Side-chain replacements in a nanobody against Migration and invasion enhancer 1

The target is Migration and invasion enhancer 1 from Cyclorrhapha, or possibly one domain of it. The nanobody's site spans a helix, the loop after it and neighbouring strands. Every structure and binding outcome here is computed, and nothing has been measured.

Target sequence: MVKVEVEYCGTCNFSGQCQLLRQFLLASNPDLEVSCRQGRRGSFEVAIDGQLVHSKLSSLAFPQHASVLDQVQRAQRGESVNTVREEPIKDCILM

Starting nanobody: QVQLQESGGGLVQPGGSLRLSCAASGYTSDTGASYWVRQAPGEGREWVSGILNEDGSTYYADSVKGRFTIARDNVKNTLYLLMDSLKSDDTAVYYCARERETDDEGVYRAYWGQGTQVTVSS

Numbering runs sequentially along each chain, without an antibody scheme. In the starting model, the nanobody's framework and its three binding loops, CDR1 to CDR3, meet the target's helix at Q19, L20, R22, Q23 and A27. CDR3 also follows the target's strand from E33 to R37. Each candidate is made from, and compared with, the current lead, which at first is this starting nanobody.

1. Is the L52→Y + Y108→E variant likely to gain or lose affinity for the target? It is predicted to lose a great deal. In the current lead, L52 in CDR2 rests against the target's Q19, and Y108 in CDR3 against its R22. The candidate cannot be placed reliably. Glutamate could in principle pair with arginine, but it lacks tyrosine's broad face. Either that loss or the added bulk at 52 may be responsible.

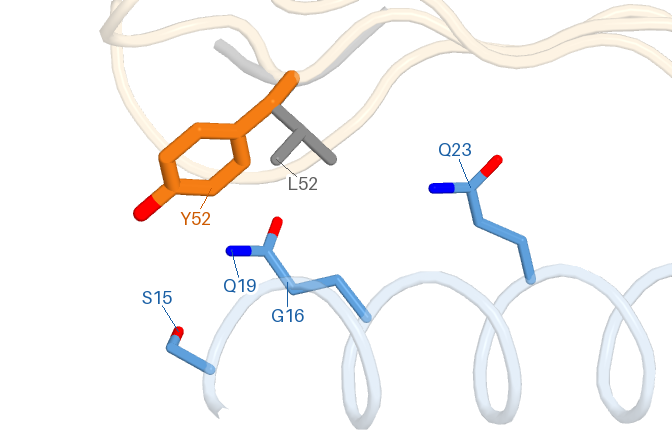
L52→Y overlaid on the earlier pose, with the old side chain in gray, the new one in orange and target residues S15, G16, Q19 and Q23 in blue. Here and below, any dashes link polar atoms that lie close in one sampled model; only those that persist from model to model count as bonds in the text.

2. How does G50→K change affinity for the target? The prediction is a steep drop. G50 in CDR2 only grazes the target's Q23, and with lysine there no dependable complex emerges. Glycine has no side chain, so a long, charged one probably finds too little room against the helix.

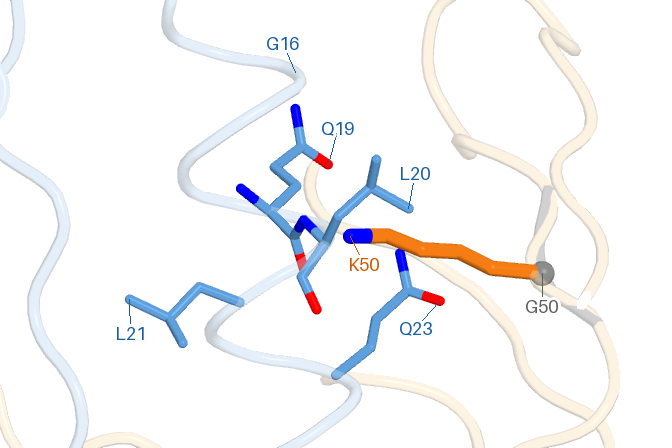
G50→K overlaid on the earlier pose, near target residues Q19, L20 and Q23.

3. Does V107→I weaken or strengthen binding to the target? It weakens predicted binding. V107 in CDR3 lies against E33 and S35 of the target's strand. Isoleucine keeps the branched, hydrophobic character and adds just one carbon, yet the candidate's placement is uncertain, so contacts cannot explain the decline.

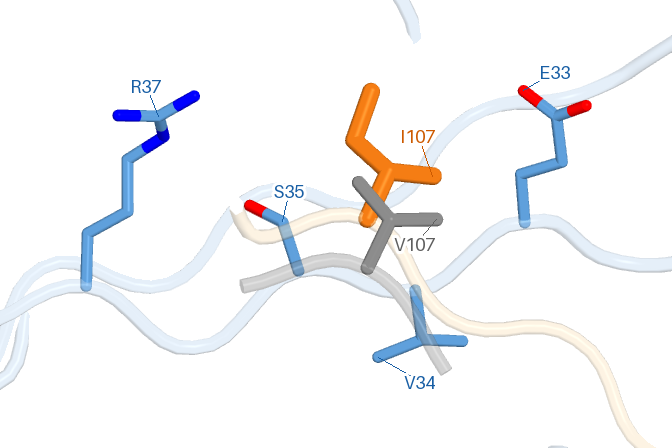
V107→I with target residues E33, V34, S35 and R37.

4. Is affinity likely to rise or fall with L52→N + Y108→Q? It is expected to fall sharply. Polar amides take over from the leucine beside the target's Q19 and the ring beside its R22, and no convincing bound arrangement remains. Lost nonpolar packing is a plausible cause, though neither replacement is tested alone.

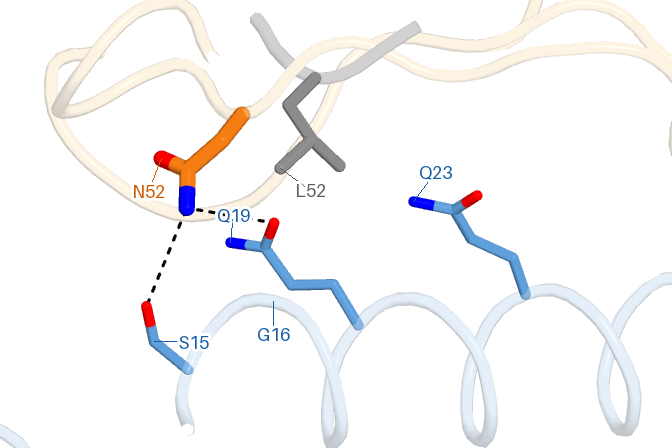
L52→N with target residues S15, G16, Q19 and Q23.

5. What does G50→W do to affinity? It lowers computed affinity greatly. The largest side chain goes where glycine just brushes the target's Q23, and the nanobody's position becomes unclear. Lysine and tryptophan differ widely in chemistry, so their shared result suggests a shortage of space.

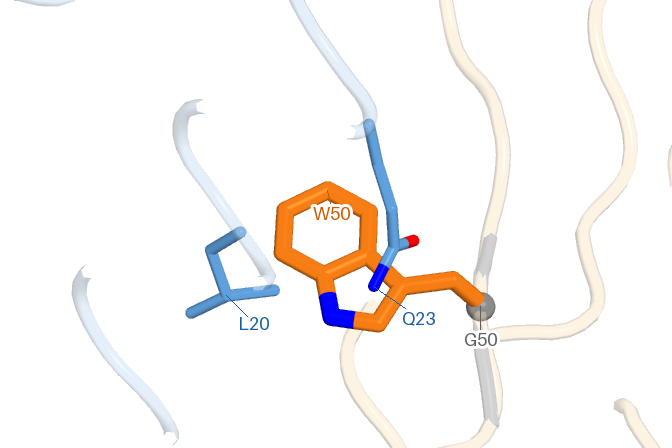
G50→W overlaid on the earlier pose, near target residues L20 and Q23.

6. Does E54→D weaken or strengthen binding? Neither; predicted binding is about steady, and the current lead stays. E54 in CDR2 hydrogen-bonds to the target's Q19, whereas the shorter aspartate makes no lasting contact. The binder's D104 also comes near the like-charged E33 of the target. The lost hydrogen bond appears to contribute little.

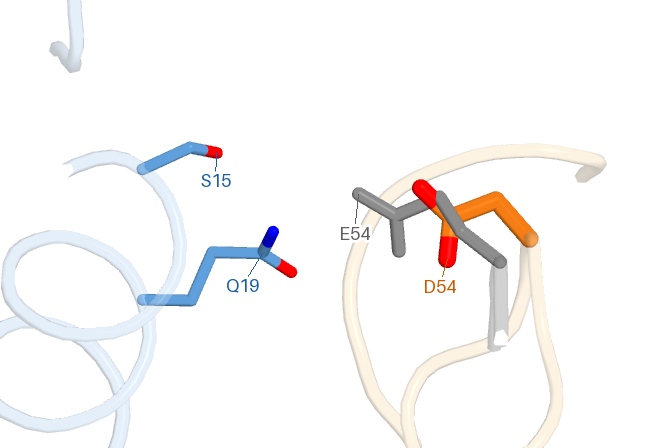
E54→D with target residues S15 and Q19.

7. Is the A33→N + E99→N variant likely to gain or lose affinity? A large loss is predicted. A33 in CDR1 sits against the target's Q23, while E99 in CDR3 touches its R22 and forms a salt bridge with it. The candidate has no trustworthy pose. Neutral asparagine cannot keep that charge pairing at 99, and it may crowd the helix at 33.

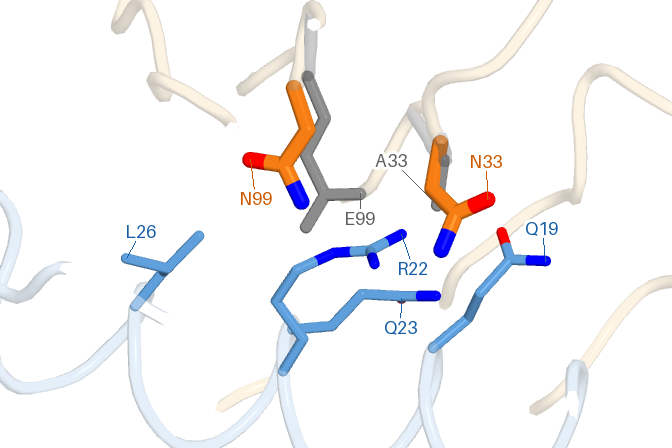
A33→N + E99→N overlaid on the earlier pose, near target residues Q19, R22, Q23 and L26.

8. How does Y59→T + V107→T change affinity? It raises predicted affinity, and this candidate becomes the current lead. In CDR2, T59 gives up the tyrosine's contact with the target's L20. T107 keeps valine's shape and its contacts with the target's E33 and S35, adding a hydroxyl that may suit these polar neighbours. Elsewhere, the binder's Y35 shifts from the target's Q23 to its A27, and the binder's W47 loses its packing and hydrogen bond with Q23. The binder's E99 and E105 gain packing against the target's L26 and R37, respectively. The interface seems to resettle, and neither replacement can take sole credit.

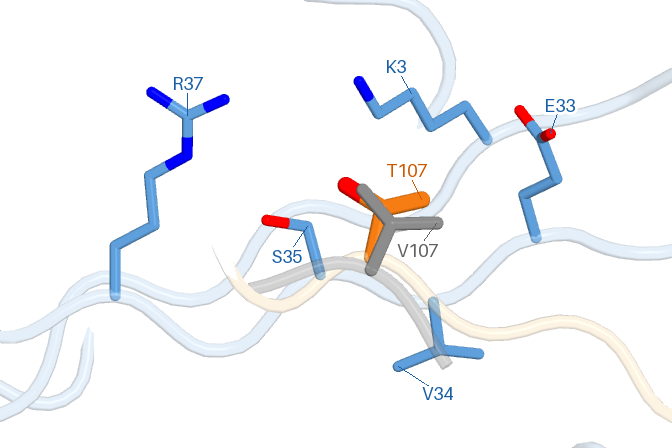
V107→T with target residues K3, E33, V34, S35 and R37.

9. Does T107→N + A110→S weaken or strengthen binding? It greatly weakens modelled binding. In the current lead, T107 meets the target's E33 and S35, and A110 in CDR3 touches its L26. The candidate's contacts cannot be read with confidence. Asparagine may fit the strand poorly, or serine's hydroxyl may be unwelcome beside a leucine.

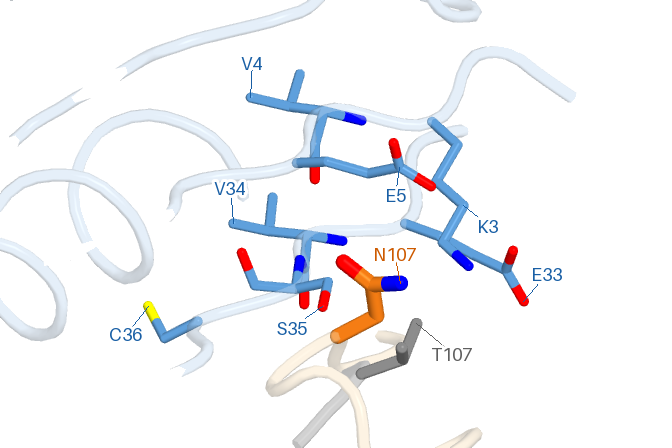
T107→N overlaid on the earlier pose, near target residues K3, E5, E33 and S35.

10. Is A33→H likely to bring a gain or a loss of affinity? A heavy loss is expected. The binder's alanine reaches the target's Q23 with only a methyl group, and histidine leaves no reliable complex. Its ring is probably too large for that gap.

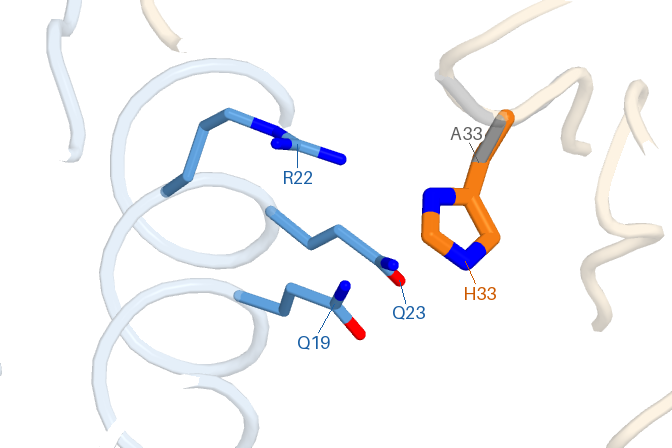
A33→H overlaid on the earlier pose, near target residues Q19, R22 and Q23.

11. How does D103→Y + T107→H affect affinity? It lowers computed affinity. D103 in CDR3 forms a salt bridge with the target's R37, while Y103 finds no steady partner. H107 still lies against the target's E33 and S35. The binder's E105 also loses its packing and salt bridge with R37. New contacts, from the binder's Y35 to the target's Q23 and from its R109 to the target's M1 and E33, apparently do not make up for the lost charge pairs.

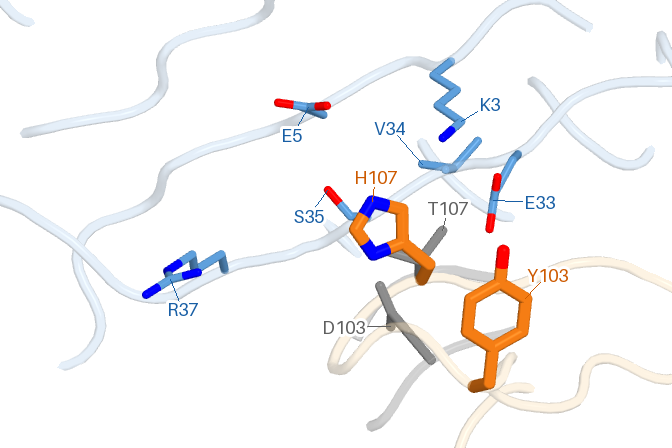
D103→Y + T107→H with target residues K3, E33, S35 and R37.

12. Is binding weaker or stronger with A33→T + T107→H? It is predicted to be much weaker. The current lead uses A33 against the target's Q23 and T107 against its E33 and S35, but the candidate finds no settled position. Since H107 can hold those strand contacts in the previous candidate, suspicion falls on the branched threonine at 33, without proof.

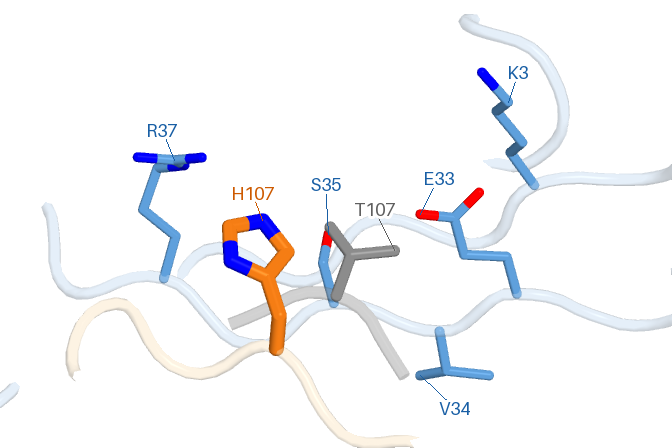
T107→H with target residues K3, E33, V34, S35 and R37.

13. Is the E99→D + R109→Y variant likely to gain or lose affinity? The model points to a large loss. The binder's E99 lies against the target's R22 and L26 and pairs with the arginine's charge. R109 in CDR3 only skims the target's M1, L26, L32 and E33. With no credible pose for the candidate, the cause stays open: aspartate may be too short for the salt bridge, or the rigid tyrosine may fit badly.

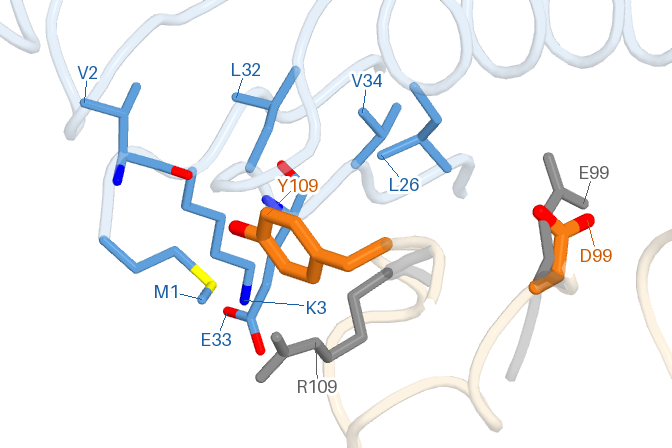
E99→D + R109→Y overlaid on the earlier pose, near target residues M1, L26, L32 and E33.

14. How does E105→P + A110→P change affinity? Predicted affinity drops steeply. In CDR3, E105 has both packing and a salt bridge with the target's R37, and A110 touches its L26. The candidate cannot be positioned with confidence. Proline removes the charge at 105 and restricts the backbone at both sites, which may distort the loop.

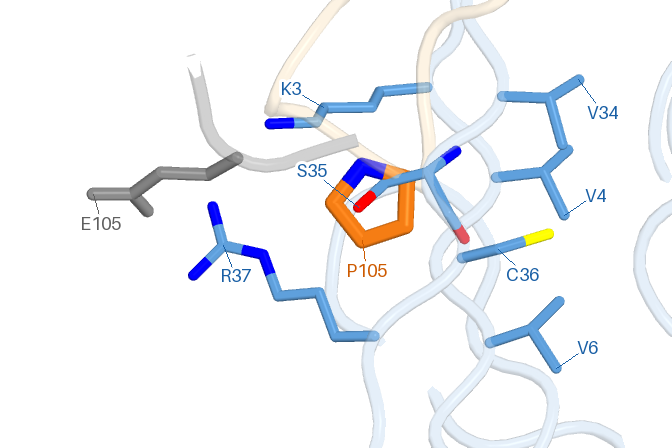
E105→P overlaid on the earlier pose, near target residues V34, S35, C36 and R37.

15. Does Y35→A + R109→G weaken or strengthen binding? It severely weakens computed binding. Y35 in CDR1 covers the target's A27, while R109 lightly touches the patch around the target's L26 and E33. Trimming both leaves no dependable arrangement. Removing the ring may open a cavity, and glycine may make CDR3 too flexible.

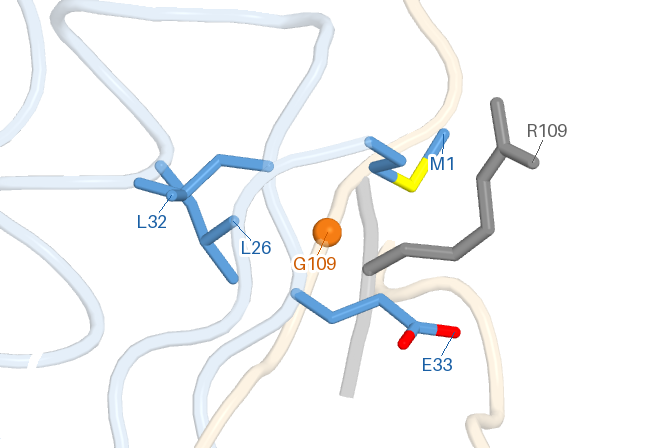
R109→G overlaid on the earlier pose, near target residues M1, L26, L32 and E33.

16. Is the A33→Y variant likely to gain or lose affinity? It is expected to lose heavily. A bulky ring replaces the methyl group beside the target's Q23, and the complex becomes uncertain. Asparagine, histidine, threonine and tyrosine at this binder position all accompany large predicted losses, the two rings on their own, which suggests a tight limit on size.

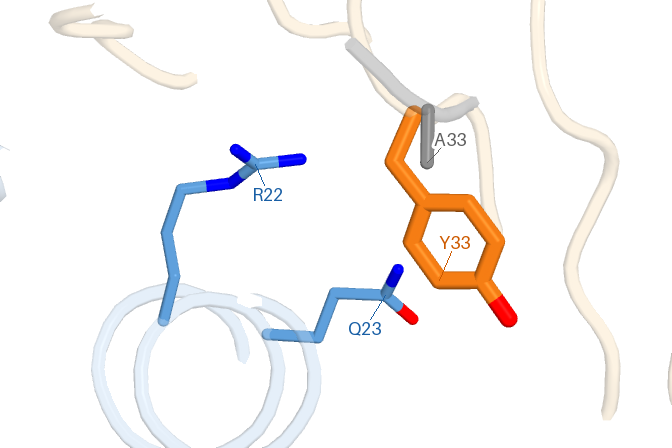
A33→Y overlaid on the earlier pose, near target residues R22 and Q23.

17. What does D30→S + T107→Y do to affinity? It raises modelled affinity, and both replacements pass into the current lead. Position 30 in CDR1 has no steady contact before or after. Y107 keeps the target's E33 and S35 and extends to its K3 and V34, so the broad ring is the likelier contributor, though it is not tested alone. At the helix, the binder's Y35 returns to the target's Q23, and its W47 gains packing with the target's L20 and a hydrogen bond to Q23. In exchange, the binder's E105 loses its packing and salt bridge with the target's R37, and its G106 loses a backbone hydrogen bond with the target's C36.

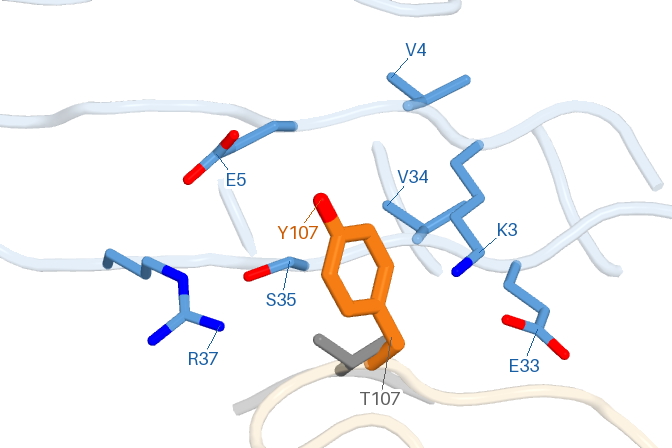
T107→Y with target residues K3, E5, E33, V34 and S35.

18. Does R109→Q + A110→M weaken or strengthen binding? It is predicted to weaken it greatly. Both binder residues make only glancing contact with the target's L26, and R109 also brushes its P30, L32 and E33. The candidate has no reliable placement. Light contact need not mean spare room: methionine may crowd the site, or the loop may depend on the arginine.

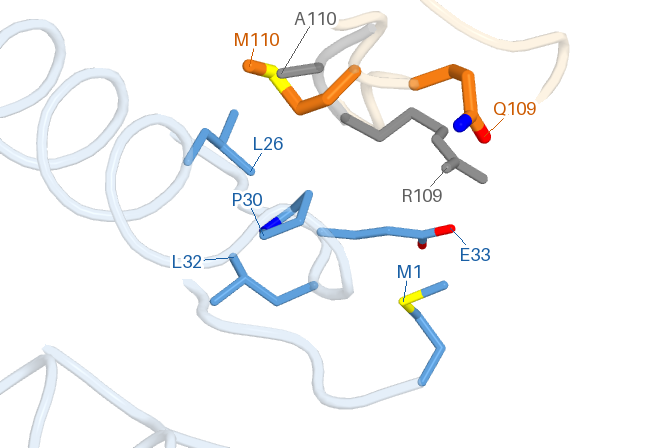
R109→Q + A110→M with target residues M1, L26, P30, L32 and E33.

19. Is the R100→Y variant likely to gain or lose affinity? It is predicted to gain, and it becomes the current lead. Neither arginine nor tyrosine at this CDR3 position touches the target steadily, so direct contacts do not explain the result. The binder's R109 now settles against the target's M1 and E33, which suggests an indirect effect on the loop's shape.

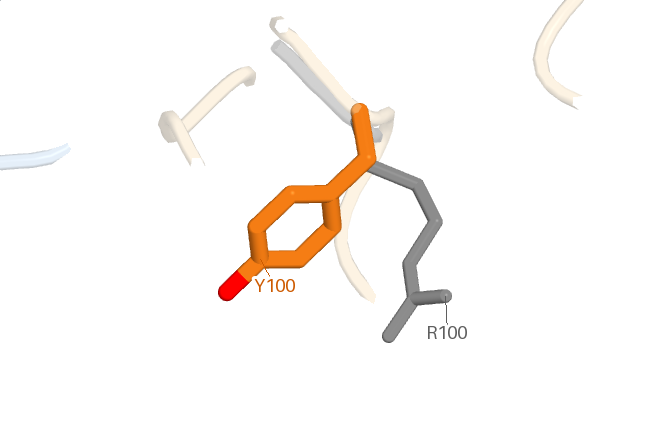
R100→Y, with no target residue close enough to be drawn.

The best design overall carries D30→S + Y59→T + R100→Y + V107→Y. Its predicted binding is far better than that of the starting nanobody, and its interface is modelled with confidence.

Final sequence: QVQLQESGGGLVQPGGSLRLSCAASGYTSSTGASYWVRQAPGEGREWVSGILNEDGSTTYADSVKGRFTIARDNVKNTLYLLMDSLKSDDTAVYYCAREYETDDEGYYRAYWGQGTQVTVSS

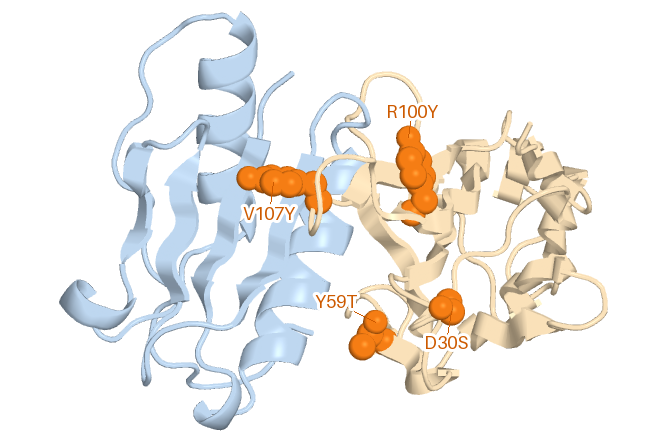
The whole final complex, with the target in pale blue, the binder in pale orange and the side chains that differ from the start as orange spheres.

What does this target want from a binder? Along its helix, the predictions favor aromatic and hydrophobic side chains interspersed with very small ones. The binder's Y35, V37, W47 and W112 gather around the target's A27, and W47 also hydrogen-bonds to its Q23. The binder's L52 meets the target's Q19, while W47 and, in the final model, T59 touch its L20. Binder positions 33 and 50 do best as alanine and glycine. The target's R22 is met by a glutamate at 99 and a tyrosine at 108.

Along the strands, the predictions favor a CDR3 that offers both backbone hydrogen bonds and a broad ring with a polar tip. The binder's E105, G106 and Y108 make backbone hydrogen bonds with the target's R37, S35 and V34. Its Y107 spreads across the target's K3, E5 and E33 to S35, hydrogen-bonding to E5, and its D104 pairs with K3. The binder's R109 lies against the target's M1 and E33 and bonds to the backbone of its P30, perhaps helped indirectly by tyrosine at binder position 100.

The predictions argue most clearly against bulk at binder positions 33 and 50, and also against isoleucine at 107. They further discourage prolines at 105 and 110 and the replacements tried at the binder's Y35, L52, E99, D103, Y108, R109 and A110, although that evidence comes only from paired changes.